# Substitutions in a minibinder against a DinB-like protein

The target is a DinB-like domain-containing protein from Dehalogenimonas.

Target sequence: MNSLKKKLLLDSFVAAPDQLESALKSIDLKIVDWKPGQGEWSVRQVVFHVVDGEANYYLRIRKAIAEPGGTVIAYDQNKWTDHFDYPGRSIEEGLRLFRLLRTSTYQLMAQLPDSAWANTVQHSERGTLTLENLLNGTESHVLEHLRQIQDNVTRFANR

Starting binder sequence: MYKLEFVRVQAALSLKADGRLIYAAVFIAEDDDGDETVLYFYFTDDGELIGYKLGDTYYRLDDEESDFPDEVKNNPDFREAMSFVVR

Backbone model:
């Protein structure tokens, strides 16, 4: 992987906790638990989905680094959201957990030799994924849910 | 003249035009001498290009109807990334 590309990807990766915190900073408590429609998530549910997703990426990335060729596990995000008490959890606590997961993973990746970036894992649903694929997945995941948070805010205003 | 490599779409820090999230499409730009710099295209969630940054210099677009350059908008990875962001 090109060293400039690696720097760009890692800089964006470690900036995500600040982006998530900034997106949430101005959100009124009235909006946080509002659901836009049937089967749709509230902002709080989206936040804790992002946290739990980060915990899954935490393990997948470590597997790719330490056990290349190993298997990584899919999870059912809807079952996790349905079974866990996301509404009873503090968003501030979730943000601290996300930041710790992300920055701990960043510290590992920032020290890797260039050869490690071609390491792979086998995902039960997505097939072979490189460490770079996993890194890109973390960015896409946060971006999609930042958009979803903004959409909830907009739809609340227009309700 | 630049040869562009698409890197990703990402959230742009601290830019909330009219309460909208601002995004950046990130490219590595290689000139004819092989020197690389970073090229950012900033856009709204409805796909409106509002500015770009080449290296350390930011250029605001004067024309609300500005389109992405052809080599950007025809990049398959960029088009796929945009389909997840723009409604």
């Amino acid at each position: 992987m090109n060293s400039l590309k690696k720097k760009l990807l890692l800089d964006s990766f470690v900036a995500a906790p600040d982006q998530l915190e900034s997106a949430l900073k101005s959100i009124d408590l009235k909006i946080v638990d509002w659901k836009p429609g049937q089967g749709e998530w509230s902002v709080r549910q989206v936040v804790f989905h992002v946290v739990d997703g980060e915990a899954n990426y935490y393990l997948r990335i470590r597997k790719a680094i330490a056990e290349p060729g190993g298997t990584v596990i899919a999870y059912d995000q809807n079952k996790w959201t349905d079974h866990f008490d996301y509404p009873g959890r503090s968003i501030e606590e979730g943000l601290r957990l996300f930041r710790l997961l992300r920055t701990s993973t960043y510290q590992l990746m920032a020290q890797l030799p260039d050869s490690a970036w071609a390491n792979t894992v086998q995902h039960s649903e997505r097939g072979t994924l490189t460490l770079e694929n996993l890194l890109n997945g973390t960015e896409s995941h946060v971006l999609e849910h930042l958009r979803q948070i903004q959409d909830n805010v907009t739809r609340f205003a227009n309700r | 003249m630049y040869k562009l490599e698409f890197v990703r779409v990402q959230a742009a820090l601290s830019l909330k035009a009219d309460g909208r999230l601002i995004y950046a499409a990130v490219f590595i730009a290689e000139d004819d001498d092989g020197d690389e710099t970073v090229l950012y295209f900033y856009f709204t969630d409805d796909g409106e290009l509002i500015g770009y940054k080449l290296g350390d210099t930011y250029y605001r677009l004067d024309d609300e109807e500005s389109d992405f350059p052809d080599e950007v908008k025809n990049n398959p990875d960029f088009r796929e990334a945009m389909s997840f962001v723009v409604r």

All structures and effects here come from comparing computer predictions of the interface, not from measurement.

## 1. Ile28Ala

The starting binder is the first template, meaning the best design so far. Its Ile28, on strand 2, rests against target Leu4, Lys5 and Leu8. Is Ile28Ala a gain, a loss or neutral for predicted binding?

Result: A loss. Ala28 reaches only Leu4, suggesting that this patch needs a larger nonpolar side chain.

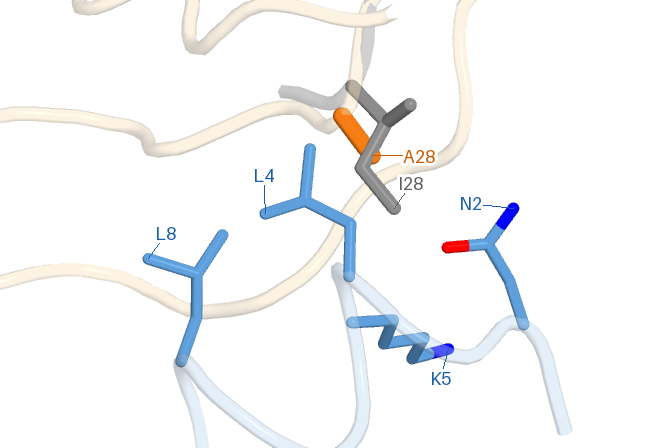
Ile28Ala, with the old side chain gray, the new one orange, and target Asn2, Leu4, Lys5 and Leu8 blue. Each close-up shows one of several predicted models, with close polar atoms joined by dashes; the text counts only contacts that most of the models share.

## 2. Val7Phe + Gln10Leu + Tyr23Trp + Phe84Gln

Binder Val7 touches target Leu8 and Leu9, and Tyr23 touches target Leu143. Gln10 hydrogen-bonds to target Ser12, and Phe84's backbone to target Arg147. Do these substitutions reduce predicted affinity?

Result: No, they leave it about as is, and the template stays. Phe7 adds target Lys5, Leu10 lies against Ser12, Trp23 shifts to Arg147, and Gln84 makes no lasting contact. Gains and losses may cancel.

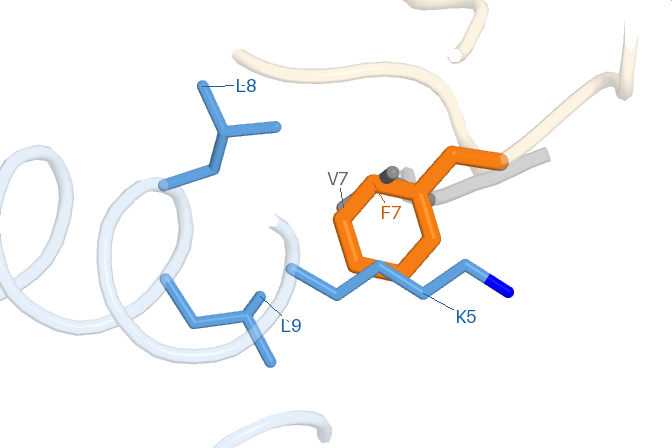
Val7Phe with target Lys5, Leu8 and Leu9.

## 3. Glu5Arg

Binder Glu5, on strand 1, forms a salt bridge with target Lys5. Does the Glu5Arg mutant lose predicted affinity?

Result: Yes, it does. Arg5 only grazes target Asn2. The likely cost is the salt bridge, which two positive side chains cannot form.

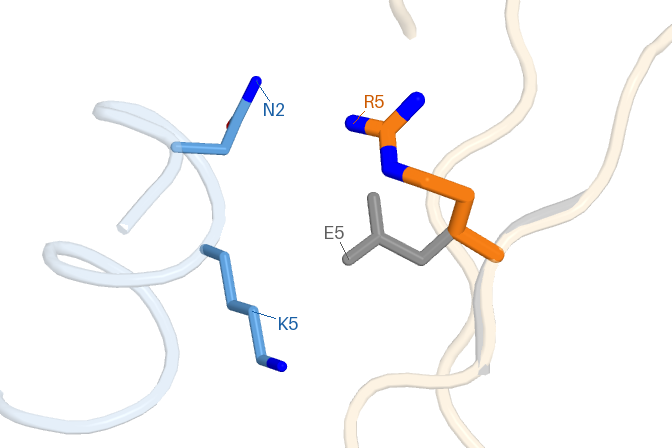
Glu5Arg with target Asn2 and Lys5.

## 4. Ile28Ser

The template's Ile28 covers target Leu4, Lys5 and Leu8. Is Ile28Ser a gain, a loss or neutral for modelled binding?

Result: A large loss. The binder can no longer be placed reliably, so its contacts are unknown. A small polar side chain probably suits these leucines poorly.

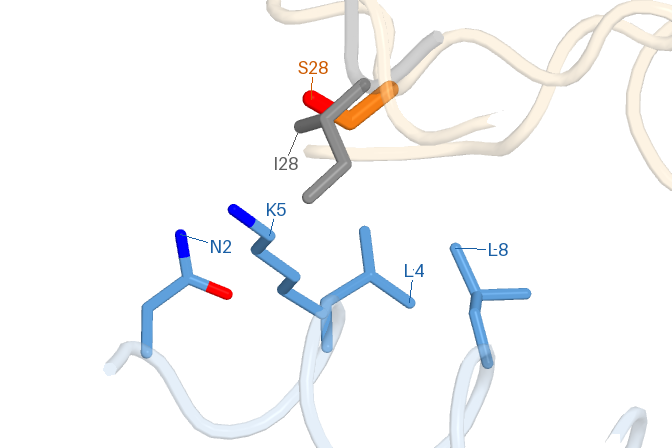
Ile28Ser with target Asn2, Leu4, Lys5 and Leu8.

## 5. Lys16Arg + Phe84Met

Binder Lys16, in a loop, has no stable target contact, while Phe84, on helix 2, hydrogen-bonds through its backbone to target Arg147. Does this pair reduce predicted affinity?

Result: No, it changes little, and the template stays. Arg16 finds no partner. Met84 touches target Ser140 and keeps the backbone bond, which apparently does not require an aromatic ring.

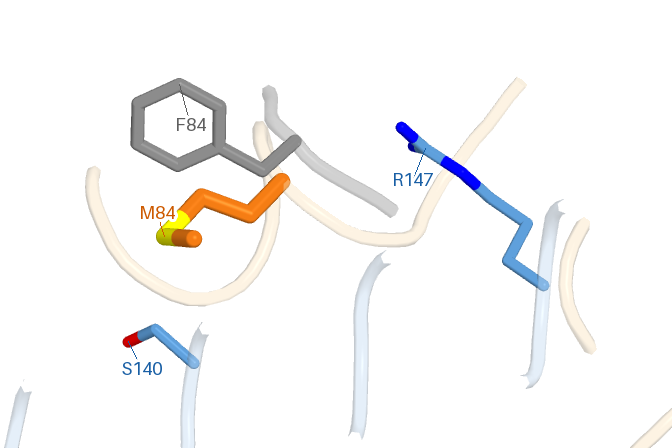
Phe84Met with target Ser140 and Arg147.

## 6. Val85Met

The backbone of binder Val85, on helix 2, also hydrogen-bonds to target Arg147. Does the Val85Met mutant lose computed affinity?

Result: No, it is roughly preserved. Met85 keeps the bond and leans on target Leu143 without evident benefit, so the template keeps valine.

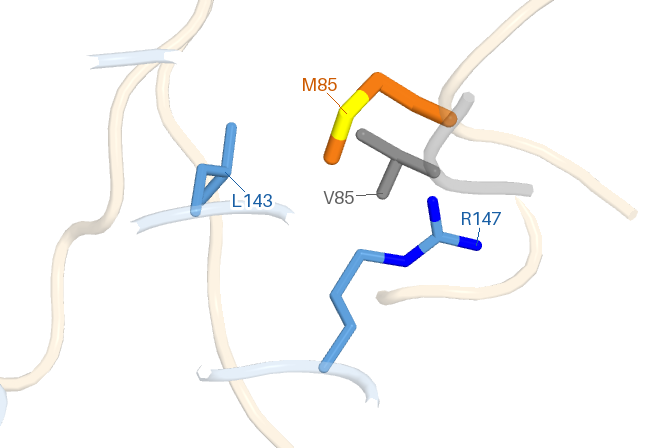
Val85Met with target Leu143 and Arg147.

## 7. Val9Trp

Binder Val9, on strand 1, sits against target Leu143. Is Val9Trp a gain, a loss or neutral for predicted binding?

Result: A loss. Trp9 only brushes target Glu139 and Leu143. Other contacts shift, with binder Tyr23 gaining target Arg147 and Ile28 leaving target Leu8. The ring may be too bulky to settle here.

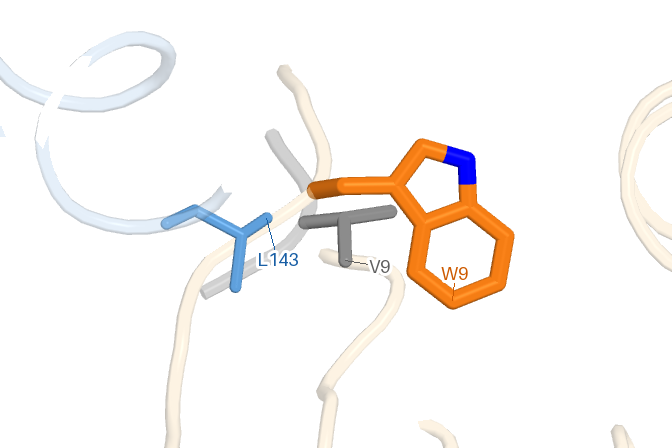
Val9Trp with target Leu143.

## 8. Val26Ile + Ile28Met

On binder strand 2, Val26 skims target Leu8, while Ile28 meets target Leu4, Lys5 and Leu8. Does this pair reduce modelled affinity?

Result: No, it stays about level, and the template is unchanged. Met28 holds Leu4 and Lys5 while Ile26 takes over Leu8, so the patch seems to remain covered.

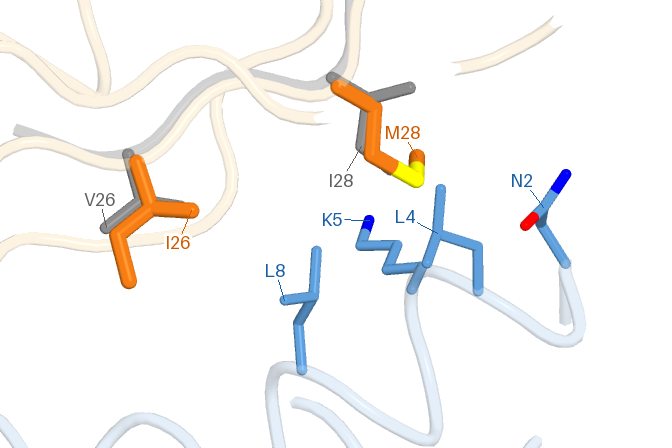
Val26Ile + Ile28Met with target Asn2, Leu4, Lys5 and Leu8.

## 9. Gln10Glu + Arg20Leu + Asp45Thr + Ala81Arg

Binder Gln10 hydrogen-bonds to target Ser12. The binder's loop residues Arg20 and Asp45, and Ala81 on helix 2, make no consistent target contact. Does this mutant lose predicted affinity?

Result: No, it gains, and becomes the template. Glu10 keeps the Ser12 bond, Leu20 meets target Gln150, and Thr45 meets target Arg147. Arg81 hydrogen-bonds to target Asn136 and forms a salt bridge with target Glu139. The broader interface probably helps, though no single substitution can be credited.

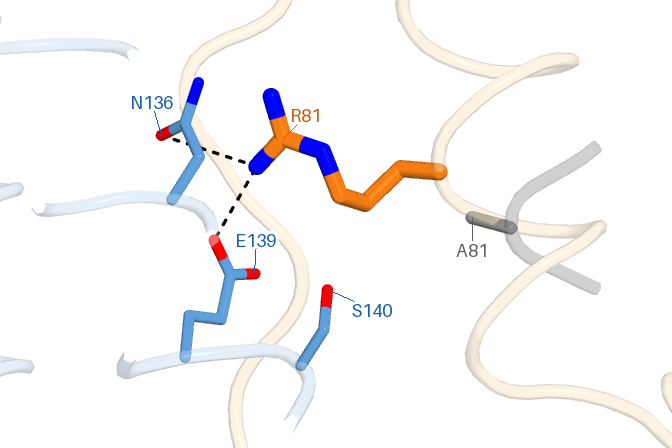
Ala81Arg with target Asn136, Glu139 and Ser140.

## 10. Glu10Asp

The template's Glu10, on strand 1, hydrogen-bonds to target Ser12. Is Glu10Asp a gain, a loss or neutral for computed binding?

Result: A loss. Asp10 keeps the bond, but the shorter side chain puts its negative charge near target Glu139, probably causing repulsion.

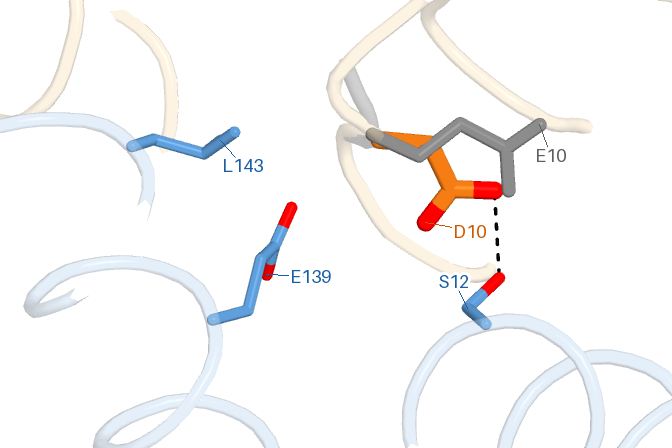
Glu10Asp with target Ser12, Glu139 and Leu143.

## 11. Ala11Pro

Binder Ala11, on strand 1, lies against target Gln19. Does Ala11Pro reduce predicted affinity?

Result: No, it raises it, and this mutant becomes the template. Pro11 lightly touches target Gln19, Leu143 and Leu146. Binder Phe6 gains a backbone hydrogen bond to target Lys5, while Glu10 loses its bond to target Ser12. These contacts do not clearly explain the gain; proline may stiffen the backbone in a useful shape.

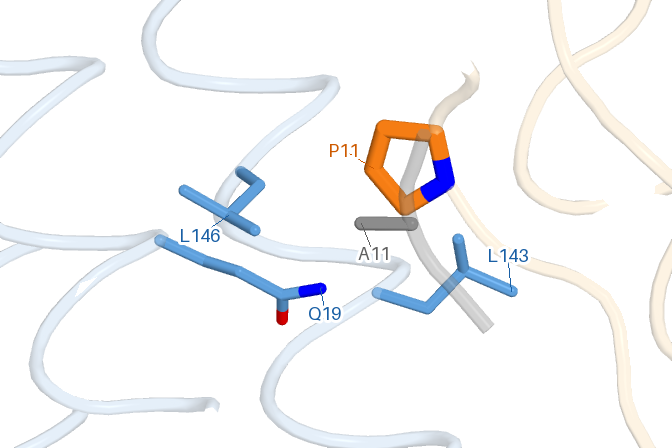
Ala11Pro with target Gln19, Leu143 and Leu146.

## 12. Val9Ile + Ala17Val

Binder Val9 contacts target Leu143, while loop residue Ala17 has no regular partner. Does this mutant lose modelled affinity?

Result: No, it is roughly preserved, and the template stays. Ile9 still contacts Leu143 and Val17 remains unengaged, consistent with a conservative exchange.

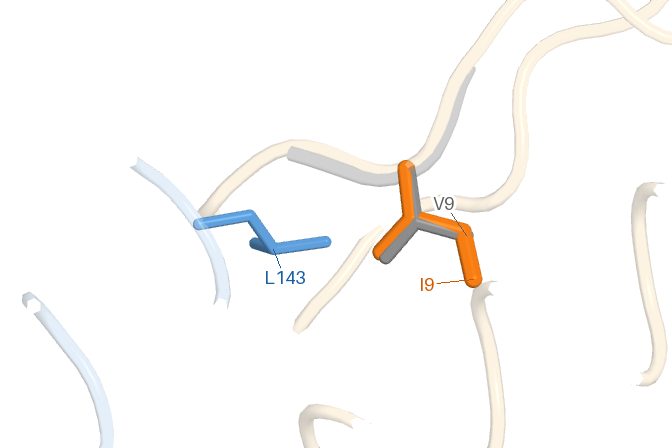
Val9Ile with target Leu143.

## 13. Glu36Gln

Binder Glu36, on strand 3, hydrogen-bonds to target Asn2. Is Glu36Gln a gain, a loss or neutral for predicted binding?

Result: Neutral, so the template keeps glutamate. Gln36 only grazes target Asn2 and Leu4, suggesting that neither the charge nor a firm hydrogen bond is essential.

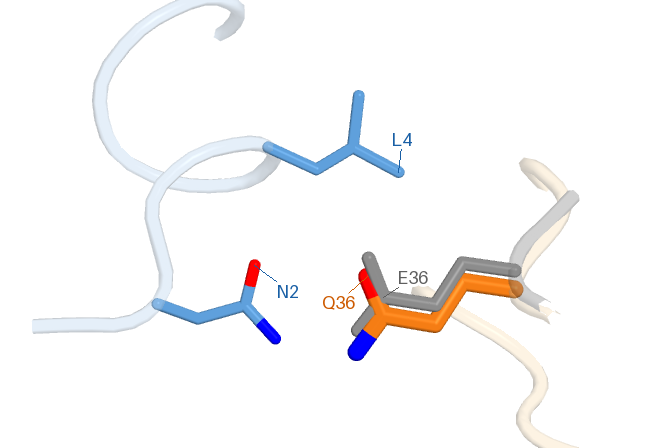
Glu36Gln with target Asn2 and Leu4.

## 14. Glu36Met

Methionine now replaces binder Glu36, the hydrogen-bond partner of target Asn2. Does this reduce computed affinity?

Result: Yes, it reduces it. Met36 settles against target Leu4, and binder Leu21 loses target Arg147. Since similarly sized glutamine is tolerated, this position seems to prefer polarity.

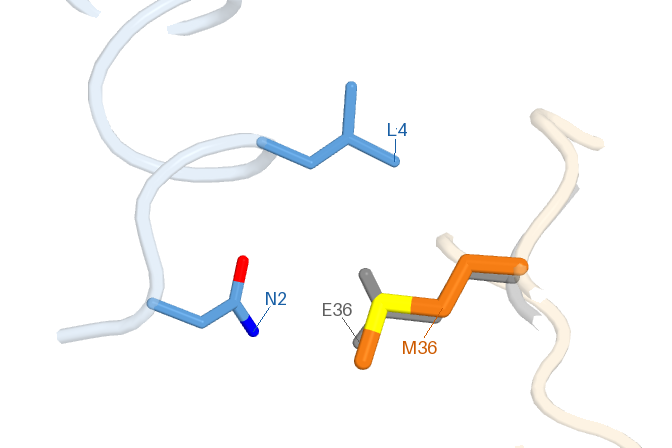
Glu36Met with target Asn2 and Leu4.

## 15. Leu21Phe + Tyr23Glu

Binder Leu21, in a loop, touches target Arg147 and Gln150, and Tyr23, on strand 2, covers target Leu143. Does this mutant lose predicted affinity?

Result: Yes, it does. Phe21 keeps only Gln150, Glu23 trades Leu143 for a salt bridge with Arg147, and binder Thr45 loses Arg147. The bridge may not repay the lost packing, but either substitution could be responsible.

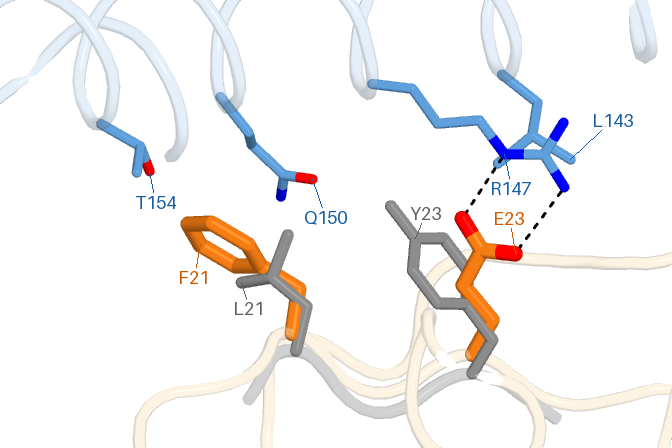
Leu21Phe + Tyr23Glu with target Leu143, Arg147, Gln150 and Thr154.

## 16. Glu36Ala

Alanine replaces binder Glu36, which hydrogen-bonds to target Asn2. Is this a gain, a loss or neutral for modelled binding?

Result: A loss. Ala36 hardly reaches target Leu4, and binder Phe6 loses its backbone bond to target Lys5. Together, the mutants at position 36 suggest a need for both length and polarity.

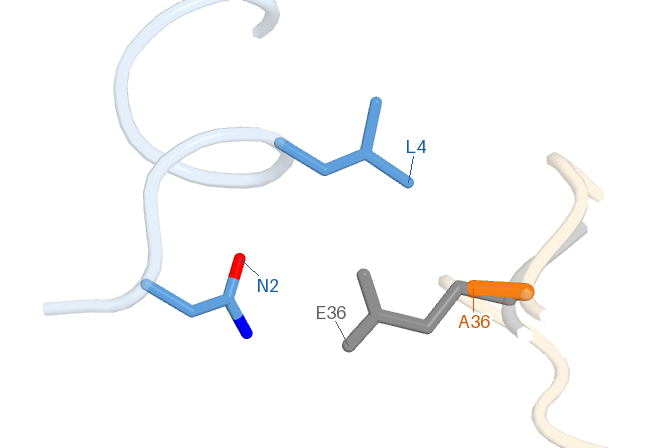
Glu36Ala with target Asn2 and Leu4.

## 17. Val38Phe

In the current template, Val38 on strand 3 makes only glancing contact with target Leu4 and Leu8. Does Val38Phe reduce predicted affinity?

Result: Yes, greatly. Phe38 presses against both leucines, but binder Phe6 loses its bond to target Lys5, and Val7 loses target Leu9. The ring may wedge strand 1 away from the target.

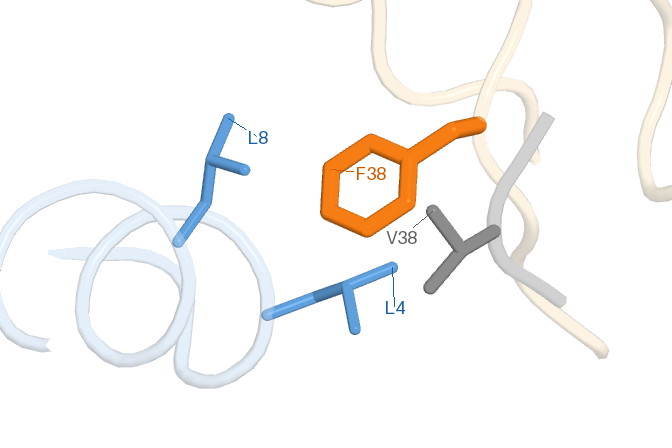
Val38Phe with target Leu4 and Leu8.

## 18. Arg8Val + Val9Ile

On binder strand 1, Arg8 lies against target Leu9 and Ser12, and Val9 against target Leu143. Does this mutant lose computed affinity?

Result: No, it gains, and becomes the template. Val8 touches target Leu9 and Glu139, Ile9 keeps Leu143, and binder Glu10 regains its Ser12 bond. Beta-branched side chains favor strands and may seat this one better. Val9Ile is neutral alongside Ala17Val, which points toward Arg8Val, but neither substitution is tested alone.

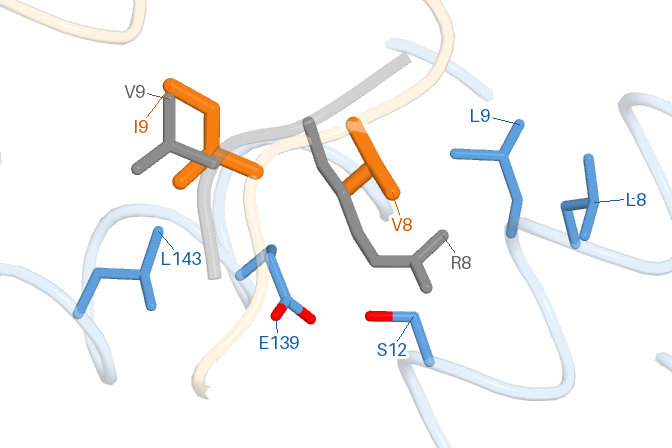
Arg8Val + Val9Ile with target Leu8, Leu9, Ser12, Glu139 and Leu143.

## What the target wants

Mutant 18 is the best design, with a confidently modelled interface and far better predicted binding than the start. It carries Arg8Val + Val9Ile + Gln10Glu + Ala11Pro + Arg20Leu + Asp45Thr + Ala81Arg.

Final binder sequence: MYKLEFVVIEPALSLKADGLLIYAAVFIAEDDDGDETVLYFYFTTDGELIGYKLGDTYYRLDDEESDFPDEVKNNPDFRERMSFVVR

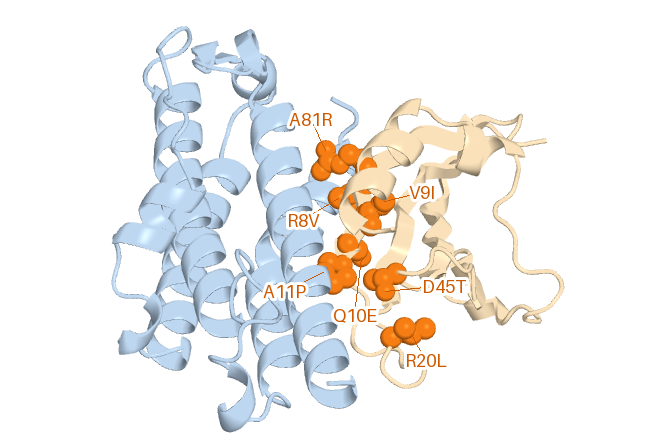
The final complex, with the target pale blue, the binder pale orange, and side chains that differ from the start as orange spheres.

The predictions favor medium-sized nonpolar side chains over the target's helical leucines: binder Val7, Val8, Ile28 and Val38 around target Leu4, Leu8 and Leu9, and binder Ile9, Pro11 and Val85, joined by aromatic Tyr23, around target Leu143.

Around this core, they favor an acid at binder position 5 facing target Lys5, glutamate over aspartate at 10 beside target Ser12, and a long polar residue at 36 near target Asn2. Binder Thr45 against target Arg147, and Arg81 bonding to target Asn136 and Ser140, extend the final interface, though they are supported only as part of a group.

The predictions disfavor small residues at binder position 28, bulky aromatics at 9 or 38, a positive charge at 5, methionine or alanine at 36, and the pair Leu21Phe + Tyr23Glu.